Q: The target is an outer membrane protease from Enterobacterales: MRQVLWRNKCTLVRRFDKMKTSSPLQITSEYEDKRNEKHAIAVMMIAVFSESVYAESALFIPDVSPDSVTTSLSVGVLNGKSRELVYDTDTGRKLSQLDWKIKNVATLQGDLSWEPYSFMTLDARGWTSLASGSGHMVDHDWMSSEQPGWTDRSIHPDTSANYANEYDLNVKGWLLQGDNYKAGVTAGYQETRFSWTARGGSYIYDNGRYIGNFPHGVRGIGYSQRFEMPYIGAGG
The starting minibinder is: DRDFEFDLDFGIRVISDNDDLLVSVVDRDGNLVTVRATNDSDRAVRVRIESDAGDVFIFILAPGAIRDATLEVRRR

Modelled complex:
Amino acid sequence: MRQVLWRNKCTLVRRFDKMKTSSPLQITSEYEDKRNEKHAIAVMMIAVFSESVYAESALFIPDVSPDSVTTSLSVGVLNGKSRELVYDTDTGRKLSQLDWKIKNVATLQGDLSWEPYSFMTLDARGWTSLASGSGHMVDHDWMSSEQPGWTDRSIHPDTSANYANEYDLNVKGWLLQGDNYKAGVTAGYQETRFSWTARGGSYIYDNGRYIGNFPHGVRGIGYSQRFEMPYIGAGG
Amino acid sequence: DRDFEFDLDFGIRVISDNDDLLVSVVDRDGNLVTVRATNDSDRAVRVRIESDAGDVFIFILAPGAIRDATLEVRRR
Repeated sequence: MRQVLWRNKCTLVRRFDKMKTSSPLQITSEYEDKRNEKHAIAVMMIAVFSESVYAESALFIPDVSPDSVTTSLSVGVLNGKSRELVYDTDTGRKLSQLDWKIKNVATLQGDLSWEPYSFMTLDARGWTSLASGSGHMVDHDWMSSEQPGWTDRSIHPDTSANYANEYDLNVKGWLLQGDNYKAGVTAGYQETRFSWTARGGSYIYDNGRYIGNFPHGVRGIGYSQRFEMPYIGAGG
Repeated sequence: DRDFEFDLDFGIRVISDNDDLLVSVVDRDGNLVTVRATNDSDRAVRVRIESDAGDVFIFILAPGAIRDATLEVRRR
């Protein structure tokens, strides 16, 4: 099946610490199959858009004044944890958990918001690492459905964060507005990317059938992941 | 529940539960061989990489993920 048109679906579970100005972020990710959700998303968007037909359409000249645009740019340092969870598409069983610690990664963050019309907000936001950083990684796998515990583990204390970044592009349509509120719908796309290199480390595979160490001081594992999340929602 | 086997150059063998897994040798430094596994499917993939010198990597690879693994192989 061609999955490019609808992107391989992932539901990411992300936890953010609220301390973005100078504090670490904690990132959690999770994957699941969203093929069956395509039709539900399409139906929801059709139902929501039917109410916008009543919008006054006499003139649509976009507002390009400085007052219609809000922007920010900041630098920071990322310290934190990232947890990636992988589940079996068919059974929902947990298959893998990767725990990353991220240390001293300099970041650049940006946000752009444009209101070309009173009923519409266009947002772009993102952050990116500016240089590699250090870290720690532990990989747990559940290769057997016959036991509740993991069967395989590897530990990599010498891990480099090569890059990490995320961007989000969205549009908001405001269907109801009052003096101190807006209510509407959002549609957008978020992409998060990570890359790591681990050197050395230890492993326990197959419930202890294989126990050993990776070659000391040698680049043993490279890992990269891209999380793509199209979304819709409601907001105020 | 079907296993797929990929034989690579330099004494590397890869076993997986998905034939959409892309595998290749991407680096060689003496007896160290680096294998790249790319999961272009929409499902998690179990991967086992073995060398003729007895090194083994076993992992789960999420959709769209790429994993490099460096294994020692027998001298040539």
Where do they meet?

A: Binder residues 65–70 form a strand that pairs with the target's G220, G222 and S224 through backbone hydrogen bonds. On the neighbouring binder strand, F57, I58 and I60 cover target side chains including F214, Y205 and L95. All structures and binding effects here are computed predictions, with no experimental measurements behind them.

Q: What does F59W/A62S/P63M/A69M do to the binder?

A: It is predicted to diminish binding greatly, leaving no reliable pose. Originally A62 rests against the target's V86, while the other three only graze the target. Bulkier side chains or losing proline's rigidity might be responsible.

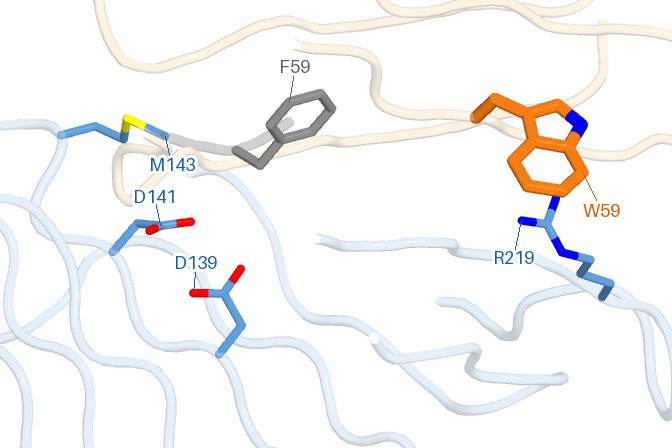
F59W overlaid on the earlier pose near D139, D141 and M143, with the old side chain gray, the new orange and target residues blue. Throughout, dashed lines are the polar contacts of just the one model drawn; the text counts only contacts that most of the models share.

Q: And I58W/I60F/A62R/T70Y?

A: This mutant is expected to be a much weaker binder. R62 gains a salt bridge to the target's E84 and F60 keeps isoleucine's partners, but W58 trades target Y205 for D206. The pose shifts, and binder R48 loses its hydrogen bond to Y210. The added bulk may fit poorly.

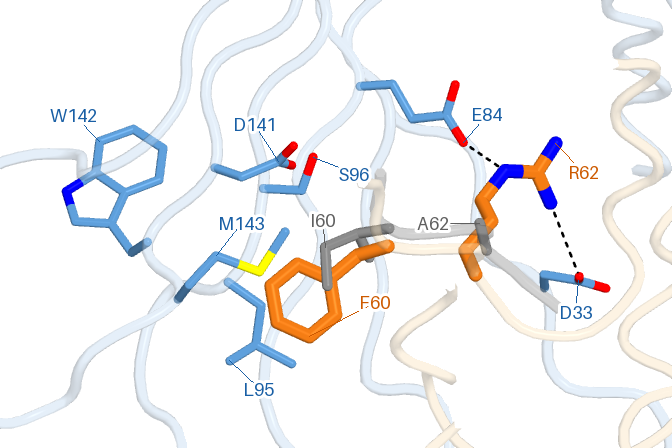
I60F and A62R with target E84, L95, S96, D141 and M143.

Q: What about F4Y?

A: Predicted binding is essentially unchanged. Neither side chain makes lasting contact with the target from the binder's first strand, and the starting design remains the incumbent.

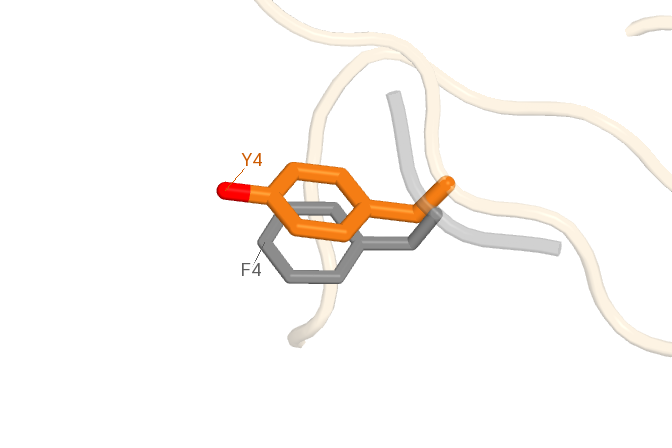
F4Y, with no target residue close enough to draw.

Q: How does S41D/D42V/F59V/T70E fare?

A: It is predicted to bind far more weakly, with no dependable pose. The first three positions have little target contact, whereas T70 lies against the target's R219 and pairs with G220. Glutamate might disturb that strand pairing, but its effect isn't isolated.

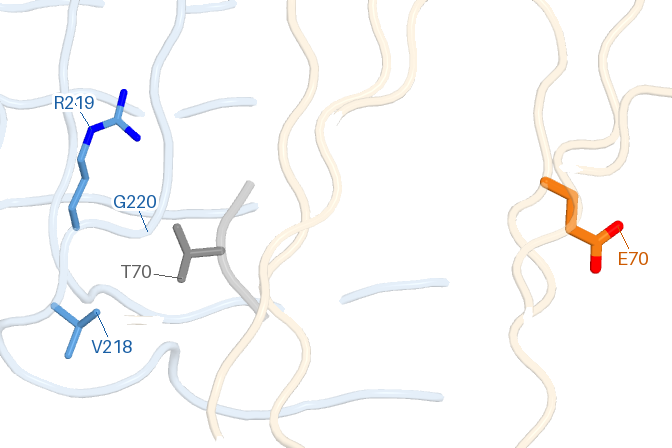
T70E overlaid on the earlier pose beside target V218, R219 and G220.

Q: What happens with L32I?

A: It is expected to bind about as well as the incumbent, which stays. Leucine's contact with the target's V218 disappears, suggesting it matters little. Elsewhere, binder V56 reaches target Y203, and binder R46 nears the similarly charged target R93.

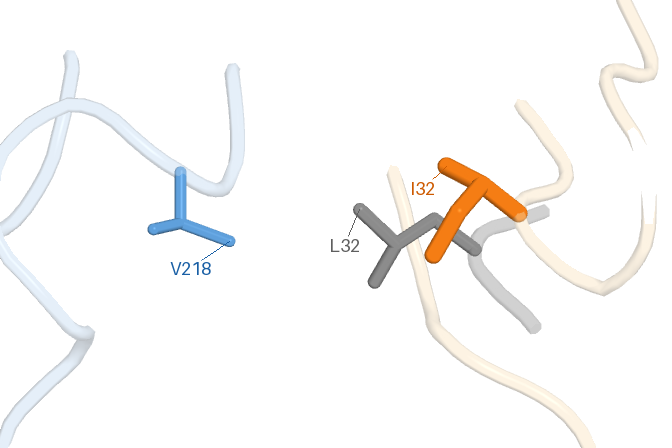
L32I beside target V218.

Q: And A44G/V56I/I60V?

A: The prediction is a much weaker binder without a credible pose. In the incumbent, A44 skims the target, V56 touches its Y205, and I60 nestles among its L95, S96, D141 and M143. Valine may underfill that spot, though the other mutations could contribute.

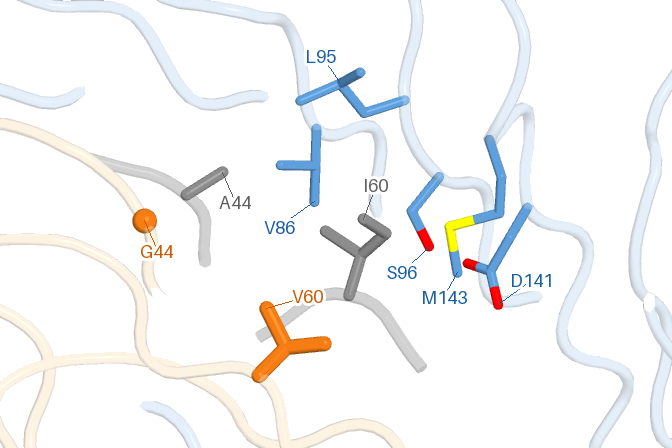
I60V and A44G overlaid on the earlier pose near target V86, L95 and M143.

Q: What of D42W/R43S/F57R/A62G?

A: Together they are predicted to diminish binding sharply, and no pose is trustworthy. They remove R43's salt bridge to the target's D90, F57's ring against F214 and A62's methyl against V86. Any of these losses could matter.

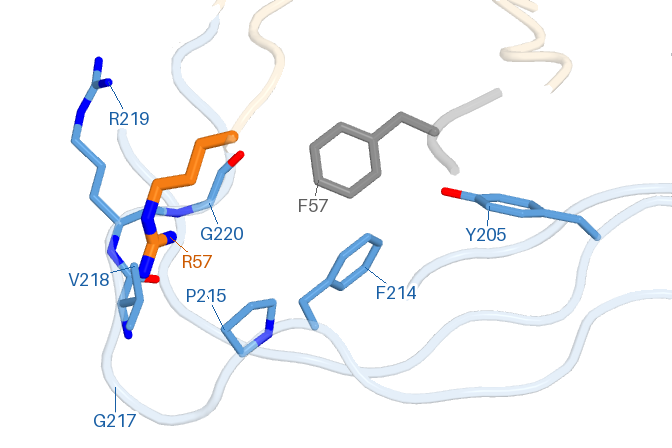
F57R overlaid on the earlier pose near target Y205, F214 and G220.

Q: What does I58D do alone?

A: It is predicted to bind much more weakly, with no convincing pose. Isoleucine lies against the target's Y205, near the acidic D152. Aspartate probably sacrifices that packing while bringing negative charges together.

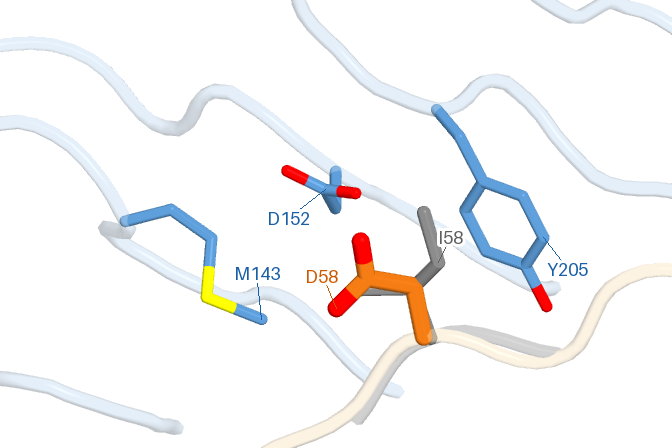
I58D overlaid on the earlier pose near target M143, D152 and Y205.

Q: And D19E/D55Y/I58R?

A: This mutant is expected to be a stronger binder and becomes the incumbent. R58 keeps contact with the target's Y205, adds M143, and forms salt bridges with D152 and D206. A long, positive side chain plausibly suits this aromatic and acidic patch. E19 and Y55 make no lasting target contact, so R58 is the likeliest cause, though it isn't isolated.

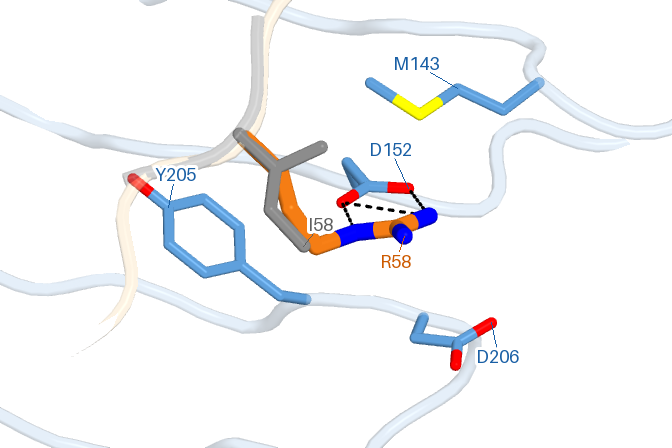
I58R with target M143, D152, Y205 and D206.

Q: How about D42S/V56I/P63L/I66W?

A: Predicted binding is far weaker than the incumbent's, and the pose is unreliable. P63 and I66 normally make backbone hydrogen bonds to the target's Q225 and S224, and V56 touches Y210. Replacing proline or adding tryptophan could unsettle that backbone alignment.

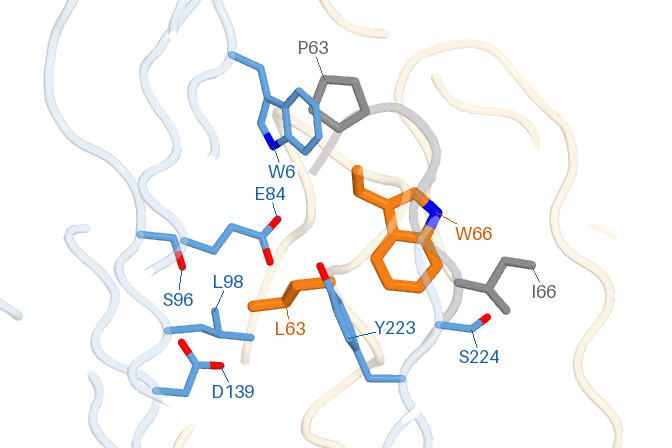
P63L and I66W overlaid on the earlier pose near target W6, Y223 and S224.

Q: What follows from R43N/I60L/A65S?

A: A much weaker binder is expected, with no well-defined pose. Asparagine cannot keep R43's salt bridge to the target's D90, leucine reshapes the packing at 60, and serine puts a polar group against target Y223. Their effects can't be separated.

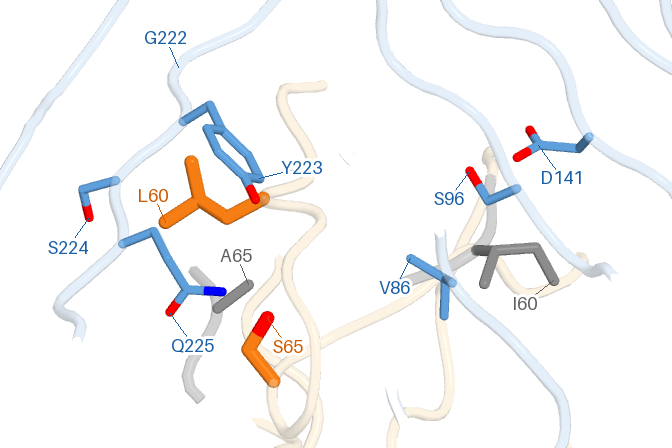
I60L and A65S overlaid on the earlier pose near target S96, D141 and Y223.

Q: And F57Q?

A: It is predicted to boost binding, making this the new incumbent. Phenylalanine touches the target's F214, G220 and I221. Glutamine keeps F214 and hydrogen-bonds to the backbone of G220, which a phenyl ring cannot do. That bond probably outweighs the lost packing.

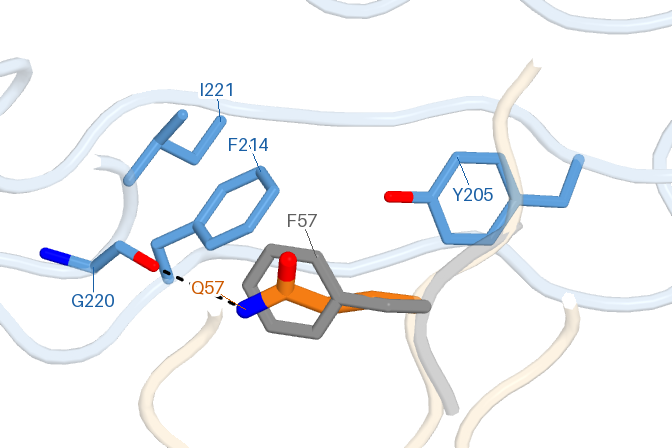
F57Q with target Y205, F214, G220 and I221.

Q: What about I66V?

A: No real change in binding is predicted, so I66 stays. Both residues pair with the target's S224 through the backbone, and both are branched side chains well suited to strands.

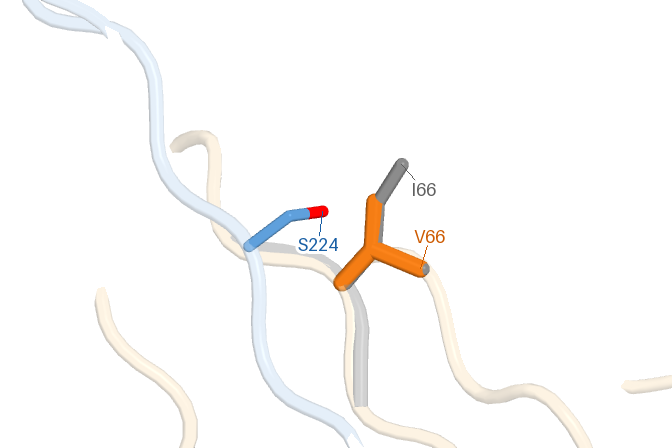
I66V beside target S224.

Q: How does A44K/P63A/I66F compare?

A: It is predicted to bind more weakly. K44 gains packing against the target's V86 and L95, and F66 against S224. However, A63 loses proline's contact with target C10 and its backbone bond to Q225. Binder R43 also loses its D90 salt bridge, and I60 its L95 contact. The new packing apparently fails to compensate.

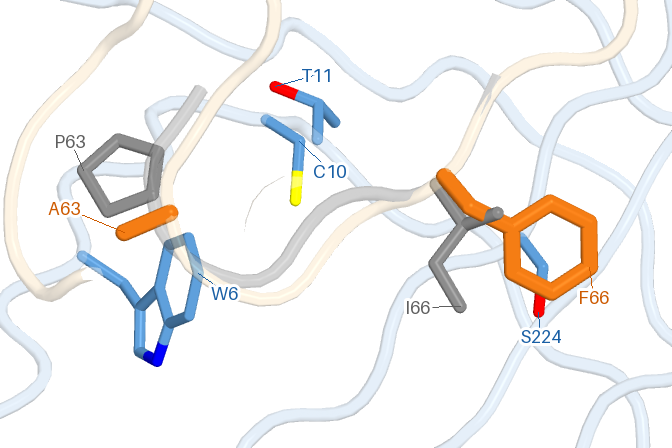
P63A and I66F with target W6, C10, T11 and S224.

Q: And D1S/F4Y/A44G/F59Y?

A: This mutant is predicted to bind more tightly and takes over as incumbent. The contacts don't explain why. S1 and Y4 have no lasting target partners, G44 only brushes the target's V86, and Y59, like phenylalanine, grazes D139, D141 and M143. F4Y was neutral alone, and no single mutation can be credited.

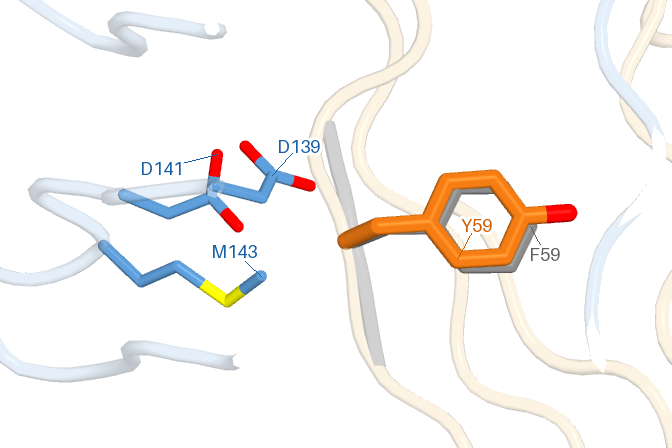
F59Y near target D139, D141 and M143.

Q: What does V56I/R58L/A65L/R67Q do?

A: It is predicted to diminish binding severely, leaving no reliable pose. It removes R58's salt bridges to the target's D152 and D206, and R67's to D139, while enlarging the side chains facing Y205 and Y223. Lost charge pairing is a plausible cause.

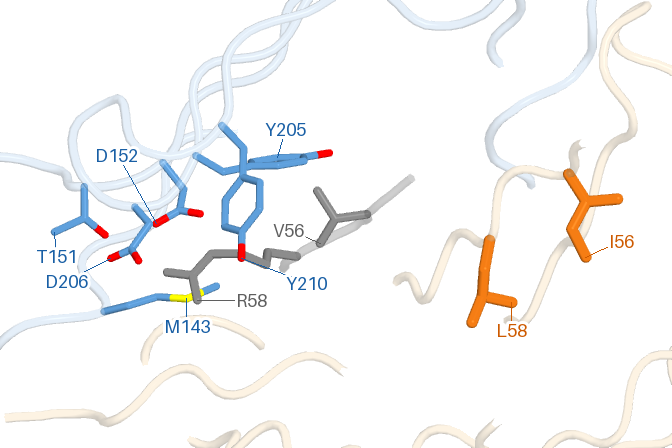
R58L and V56I overlaid on the earlier pose near target D152, Y205, D206 and Y210.

Q: Which design is best overall?

A: The one carrying D1S/F4Y/D19E/A44G/D55Y/F57Q/I58R/F59Y, which is expected to be a far stronger binder than the start, with a confidently modelled interface: SRDYEFDLDFGIRVISDNEDLLVSVVDRDGNLVTVRATNDSDRGVRVRIESDAGYVQRYILAPGAIRDATLEVRRR

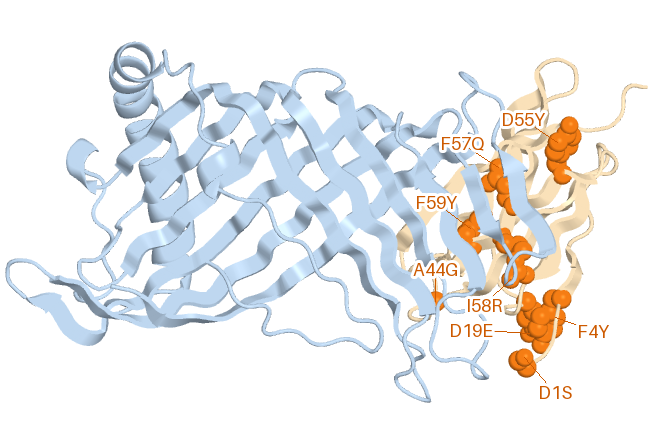
The final complex, with the target pale blue, the binder pale orange and side chains that differ from the start as orange spheres.

Q: So what does this target want from a binder?

A: The predictions favor a strand whose residues 66, 68 and 70 pair with the target's S224, G222 and G220, with isoleucine or valine at 66. Around it, they favor arginines facing target acids: R58 at D152 and D206, R67 at D139, and R43 at D90. Binder D68 complements target R219, and glutamine at 57 reaches the G220 backbone.

The nonpolar contacts come from compact binder residues: V56 against target Y205 and Y210, I60 against L95 and M143, P63 against C10, and A65 against Y223. Every mutant altering these is predicted to bind more weakly, though always with other mutations present. The clearest thing to avoid is aspartate at 58. Removing the arginines or loading the paired strand with large aromatics also looks risky, on less direct evidence.